Target, competence protein ComGF from Enterococcus canis (possibly a single domain): MAASLLFISGFVKQIPTIRQQLDGNRQQEWHAFLHQLDHETSGWEYALNSSAILMFKKGSSILKIERYGDVIRKRVNNLGHQPLLTKVYNSKFSLQGSAIKIWVQFESGEEYETWWFPHEKATR

Starting design, a 64-residue helical minibinder: SLEDEFDKLLLKTVEYARENGLVKELEESLAEIDDAIANGEFTEEVLERLFKIAERIMKKGAAQ

Predicted starting complex, target first:
Amino acid sequence: MAASLLFISGFVKQIPTIRQQLDGNRQQEWHAFLHQLDHETSGWEYALNSSAILMFKKGSSILKIERYGDVIRKRVNNLGHQPLLTKVYNSKFSLQGSAIKIWVQFESGEEYETWWFPHEKATR
Amino acid sequence: SLEDEFDKLLLKTVEYARENGLVKELEESLAEIDDAIANGEFTEEVLERLFKIAERIMKKGAAQ
């Protein structure tokens, strides 16, 4: 079962996205982050998380989605710097069953959280 | 680099933990160094702390 509950939740929030773009709040950035997270990790095998890092593997390569200063970024083999989310004040990744709870507080004080399901191949 | 060595040790520890049903214990132990990871502080001290975590996980696996 690869369907993400995040995208169902994202559909419910579609209408505020246009208004928030005009108002400058962080909800549009949050929705874009979740979409990009799914895209960038597609085809990678989830390995583990800590509160600061989601780690994935594909062959001998390692992909990290990690907090770095005020961003959440993607790196592959510890190279590069691809910000996926900016103006991050605090964040936490928590494994709960087969889902990861992702919580982010922006520098604005706005907080967002969702349940995110890593793509399959988690082997026990 | 120390970050590369950290990642290699961590992945080996994850593989061991998966094979032995200790993934949750590993994740709980990693909380000890979460702040260092979040701050990008991949020093020899942080790597040493990961070695100690890996040793604990391997000892638990050997005792099963």

The site lies mainly on the target's strands, where hydrophobic L48, I53, M55, I62 and L95 neighbour charged E45, K57, K64, E66 and R75 and the loop residues S50, S51 and N78. Binder helices 1 and 2 face this surface. All structures and effects on binding are computed predictions, not measurements. Each round edits the template, the best design so far, and is compared with it.

In round 1, the D4→N variant is predicted to bind indistinguishably from the template. D4, in binder helix 1, hydrogen-bonds to target N78, and asparagine keeps that bond. The two side chains have nearly the same shape, which suggests that the charge is dispensable here. D4 stays.

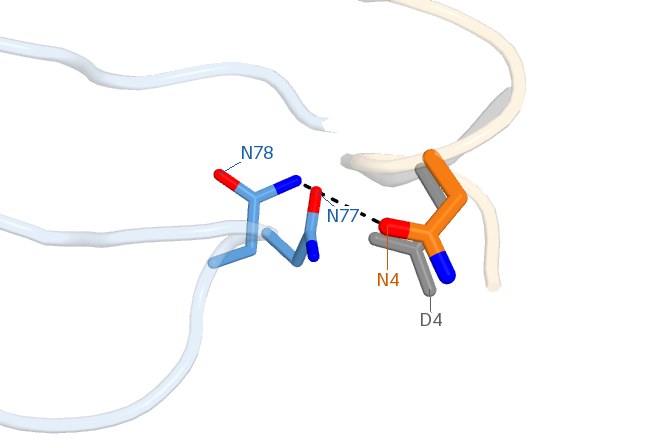
D4→N beside target N77 and N78, with the old side chain gray, the new one orange and target residues blue. Dashes in these pictures mark polar contacts in a single prediction; the text follows the consensus of the predictions, so the two can differ.

In round 2, E3→K + L11→S + E27→D loses on predicted affinity. In helix 1, binder E3 forms salt bridges with target K64 and R75, and binder L11 packs against target M55 and I62. E27, in helix 2, rests on target L95. The variant cannot be placed reliably. Charge reversal beside two basic residues and loss of hydrophobic surface are both plausible causes.

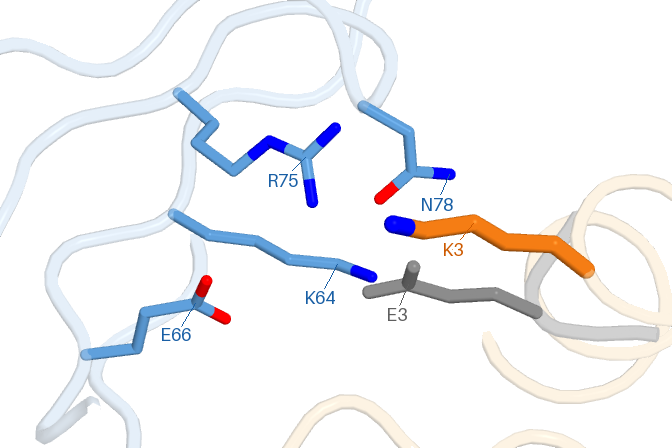
E3→K with target K64, E66, R75 and N78.

In round 3, E3→K + L10→F + E27→D is predicted to hurt binding. Binder L11 is intact this time, but L10, which lies against target L48 and M55, becomes a bulkier aromatic residue. The pose is again uncertain. The two edits shared with round 2 fall under suspicion, though neither is isolated.

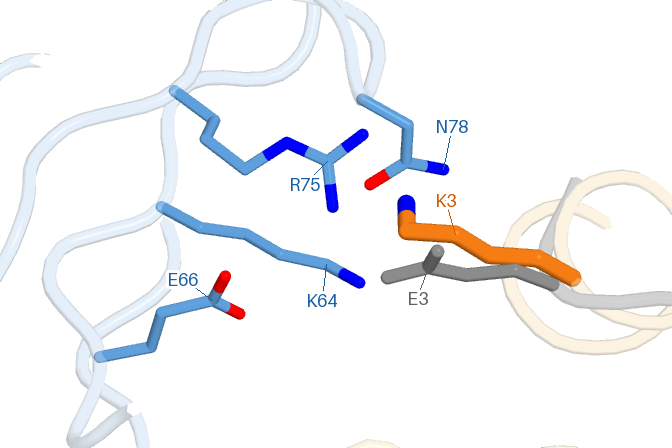
E3→K, overlaid on the template's pose, with target K64, E66, R75 and N78.

In round 4, with E3→L + V14→E + L30→M, predicted binding suffers. Leucine cannot form binder E3's salt bridges, and glutamate puts a charge where V14, in helix 1, meets target L48. Binder L30, in helix 2, only grazes that same leucine. No dependable pose emerges, and the first two edits are the likelier causes on chemical grounds.

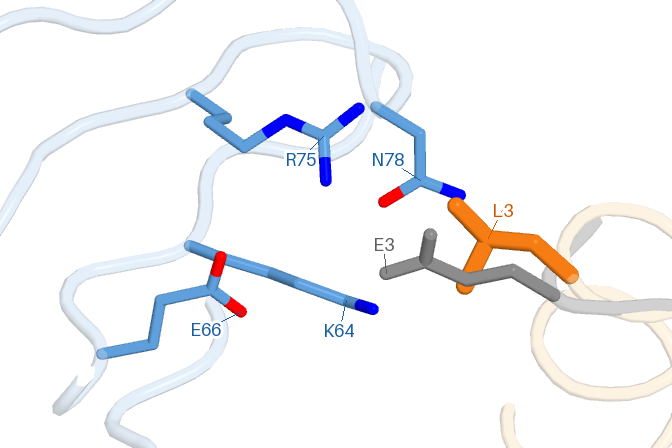
E3→L, overlaid on the template's pose, with target K64, E66, R75 and N78.

In round 5, the modelled interface after A36→E is plausibly as stable as before. Neither residue at this helix 2 position makes lasting contact with the target, so the added charge presumably has little to act on. The edit is not kept.

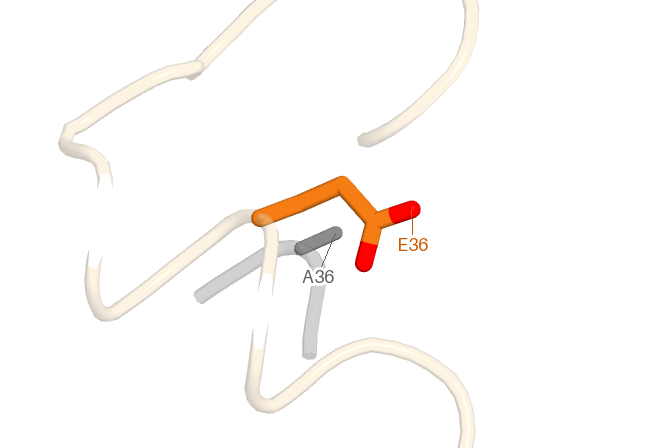
A36→E, with no target residue near enough to be drawn.

In round 6, the L11→A + E27→R + D34→N variant shows inferior predicted binding. Alanine shortens the binder side chain that covers target M55 and I62, and arginine reverses the charge beside target L95. Asparagine neutralizes binder D34, which hydrogen-bonds from helix 2 to target S50 and S51. The placement is unresolved, and the loss cannot be assigned to one edit.

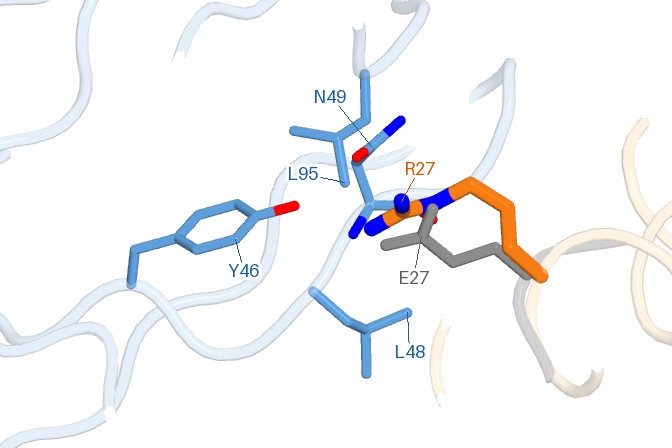
E27→R, overlaid on the template's pose, with target Y46, L48, N49 and L95.

In round 7, D34→H loses to the template on computed affinity. This single edit is enough to leave the binding mode in doubt. A compact carboxylate accepts hydrogen bonds well from serine hydroxyls, and the larger imidazole ring probably cannot reproduce that fit at target S50 and S51.

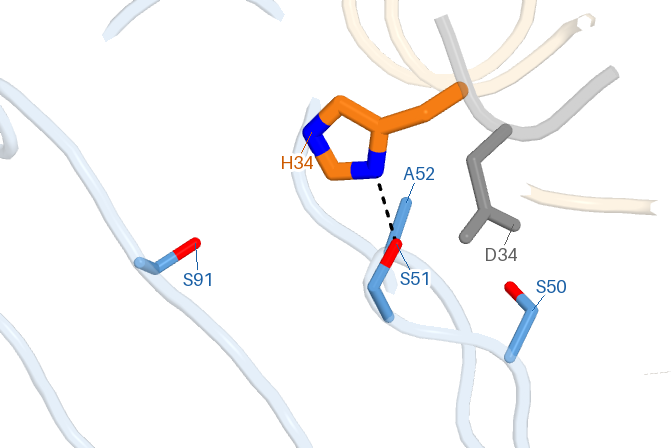
D34→H with target S50, S51, A52 and S91.

In round 8, V14→F is predicted to be neutral for binding. Phenylalanine keeps valine's contact with target L48 and also reaches target A47, while binder R18 loses its hydrogen bond to the backbone of that alanine. The gain and the loss may cancel. The template is unchanged.

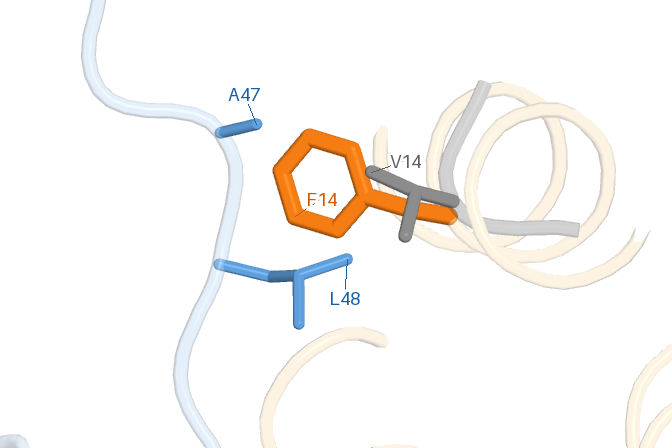
V14→F with target A47 and L48.

In round 9, with D7→E + I37→T + A38→E, modelled binding worsens. Binder D7, in helix 1, forms a salt bridge with target K64 and a hydrogen bond with target N78, and glutamate keeps the charge but lengthens its reach. In helix 2, threonine offers target I53 less hydrophobic surface than I37 does, while A38 only brushes target A52 and R67. The variant finds no convincing pose, and the three effects cannot be separated.

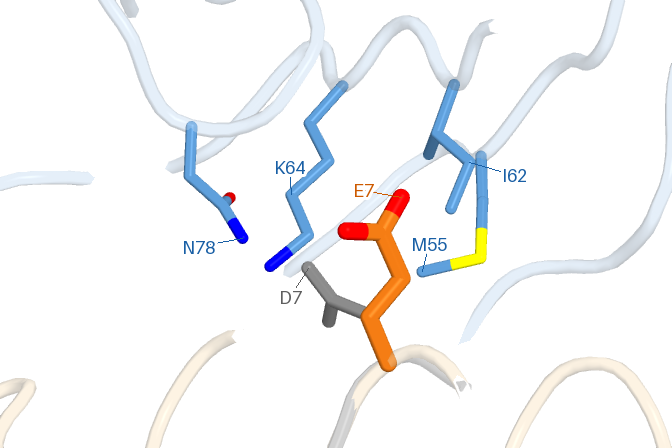
D7→E, overlaid on the template's pose, with target M55, I62, K64 and N78.

In round 10, the predicted interface after L30→E is plausibly about as stable as the template's. The leucine's marginal contact with target L48 disappears. Binder D34 gains a hydrogen bond to the backbone of target S51, and binder R18 comes near the like-charged target K121. Position 30 seems to contribute little directly, and the edit is not adopted.

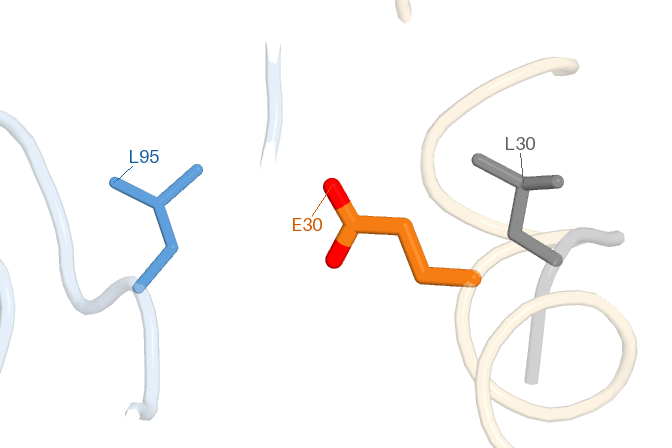
L30→E with target L95, the template being overlaid on the variant's pose.

In round 11, the D4→P + L10→V + V14→K variant is computed to bind less well than the template. Proline cannot make binder D4's side-chain hydrogen bond to target N78 and may distort helix 1. Valine offers less reach toward target L48 and M55, and lysine brings a charge against target L48. Any of these could explain why the pose is poorly defined.

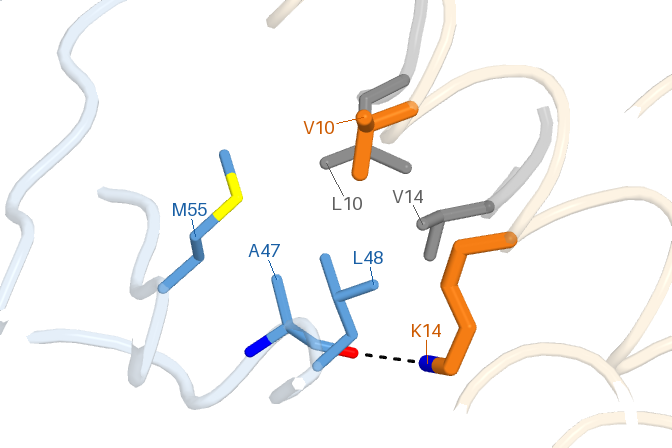
V14→K and L10→V with target A47, L48 and M55.

In round 12, D4→Q loses on predicted affinity. The variant has no reliable placement, although glutamine carries the same amide as the asparagine tolerated in round 1. Its extra methylene may misplace that group relative to target N78, implying that length matters more than charge at binder position 4.

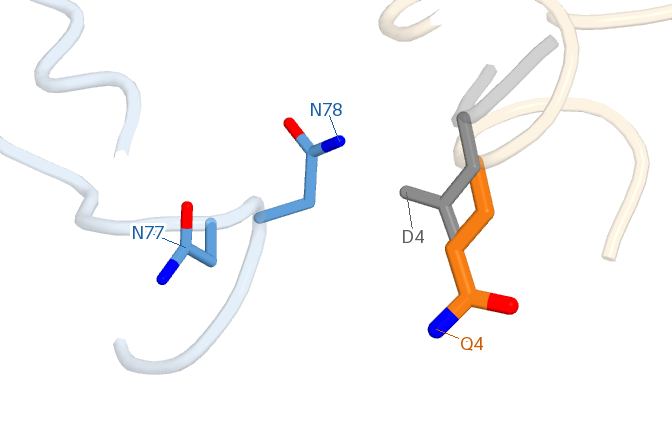
D4→Q with target N77 and N78.

In round 13, D7→T is expected to hurt binding. Threonine cannot form a salt bridge with target K64, and its short, branched side chain may not reach target N78. The pose becomes uncertain after this edit alone, consistent with binder D7 anchoring helix 1.

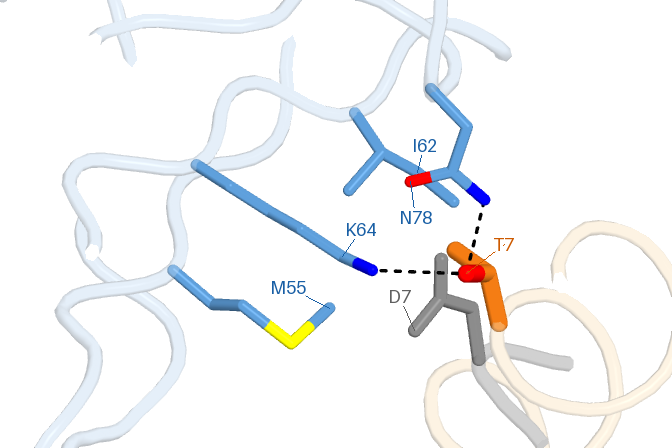
D7→T with target M55, I62, K64 and N78.

In round 14, with E27→I, predicted binding improves. Glutamate packs against target L95 alone, whereas isoleucine contacts both target L48 and L95. Replacing a charge with an aliphatic group between two leucines probably accounts for the gain, which comes even though binder D34 loses its hydrogen bond to target S50. This variant becomes the template.

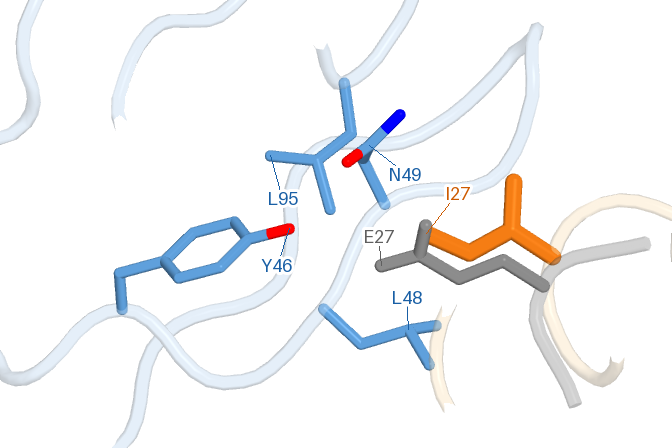
E27→I with target Y46, L48, N49 and L95.

In round 15, the modelled interface after E3→D + D4→S + L11→A is plausibly far less stable. All three binder side chains become shorter: those facing target K64 and R75, target N78, and target M55 and I62, respectively. No trustworthy pose remains. Helix 1 may lose reach at several points at once, but each edit's share is unknown.

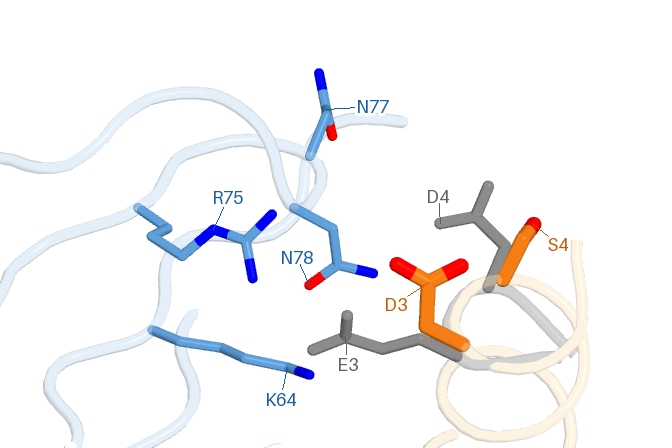
E3→D and D4→S, overlaid on the template's pose, with target K64, R75, N77 and N78.

In round 16, the E3→S + I27→M + A38→F variant has far inferior predicted binding. Serine removes the charge facing target K64 and R75, and flexible methionine replaces the branched side chain on target L48 and L95. Phenylalanine adds bulk where alanine only skims target A52, R67, Y68 and G69. With the placement unsettled, no single edit can be blamed.

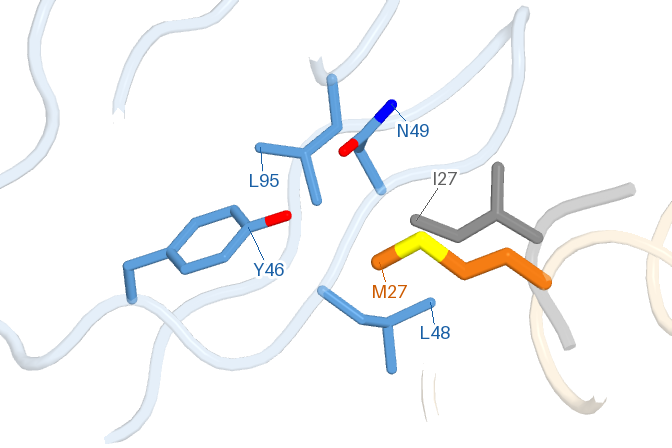
I27→M with target Y46, L48, N49 and L95.

In round 17, V14→A wins on predicted affinity by a large margin. Alanine packs against target L48 just as valine does, so the contacts do not explain the gain. Its greater helix propensity may contribute. Simple relief of crowding is less convincing, since phenylalanine is tolerated here on the earlier template. A14 is carried forward.

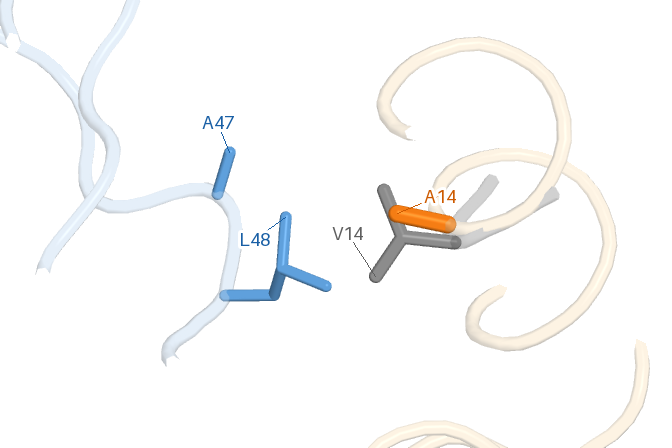
V14→A with target A47 and L48.

In round 18, E15→L + A31→Q + K52→A is predicted to help binding. Binder E15, in helix 1, forms a salt bridge with target K57 in the starting design but has no persistent contact in the current template. Leucine packs against that lysine, presumably along its aliphatic stem. Binder positions 31 (helix 2) and 52 (helix 3) make no stable target contact before or after. Binder L11 trades target M55 for K57, and binder L30 leaves target S50. Binder R18 recovers its salt bridge with target E45 and its hydrogen bond to the backbone of target Y46. The gain belongs to the three edits jointly, and all are kept.

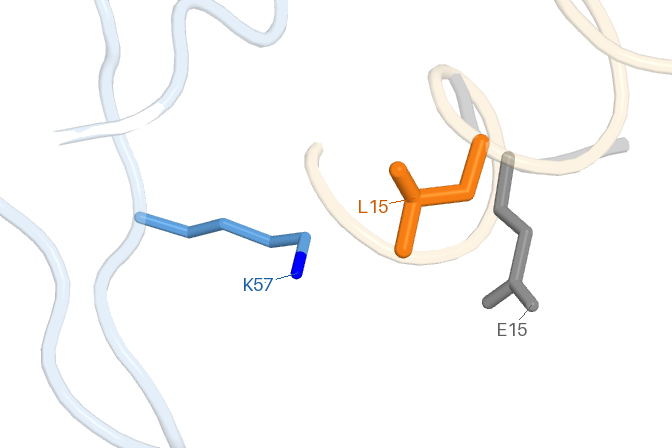
E15→L with target K57.

The best design overall carries V14→A + E15→L + E27→I + A31→Q + K52→A. Its interface is modelled with confidence, and it is predicted to bind far better than the starting design.

Final design: SLEDEFDKLLLKTALYARENGLVKELIESLQEIDDAIANGEFTEEVLERLFAIAERIMKKGAAQ

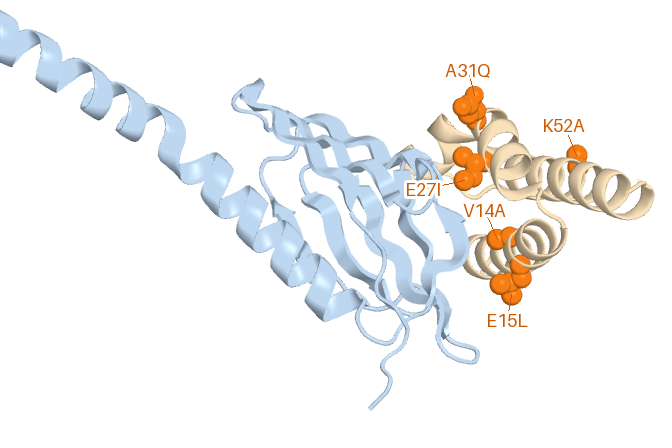
The final complex, with the target pale blue, the binder pale orange and side chains that differ from the start as orange spheres.

For this target, the predictions favor a hydrophobic centre with closely fitted polar contacts around it. Binder L10, A14, L26 and I27 gather around target L48, with L10 also meeting target M55 and I27 meeting target L95. Alanine at 14 and isoleucine at 27 have the clearest support, each from a single edit. Binder L11 covers target K57 and I62, L15 lies along target K57, and I37 meets target I53, although these positions are never edited alone.

At the edges, the predictions favor aspartate at binder position 7 for target K64 and N78, aspartate or asparagine at 4 for target N78, and aspartate at 34 for target S51. Binder E3 pairs with target K64, and binder R18 with target E45 and the backbone of target Y46. Glutamine at 4, threonine at 7 and histidine at 34 each weaken predicted binding and are best avoided. Replacing E3, shrinking L11 or placing a charge at 14 is also disfavored, but only on the evidence of combined edits. Binder positions 30 and 36 accept glutamate with little predicted effect.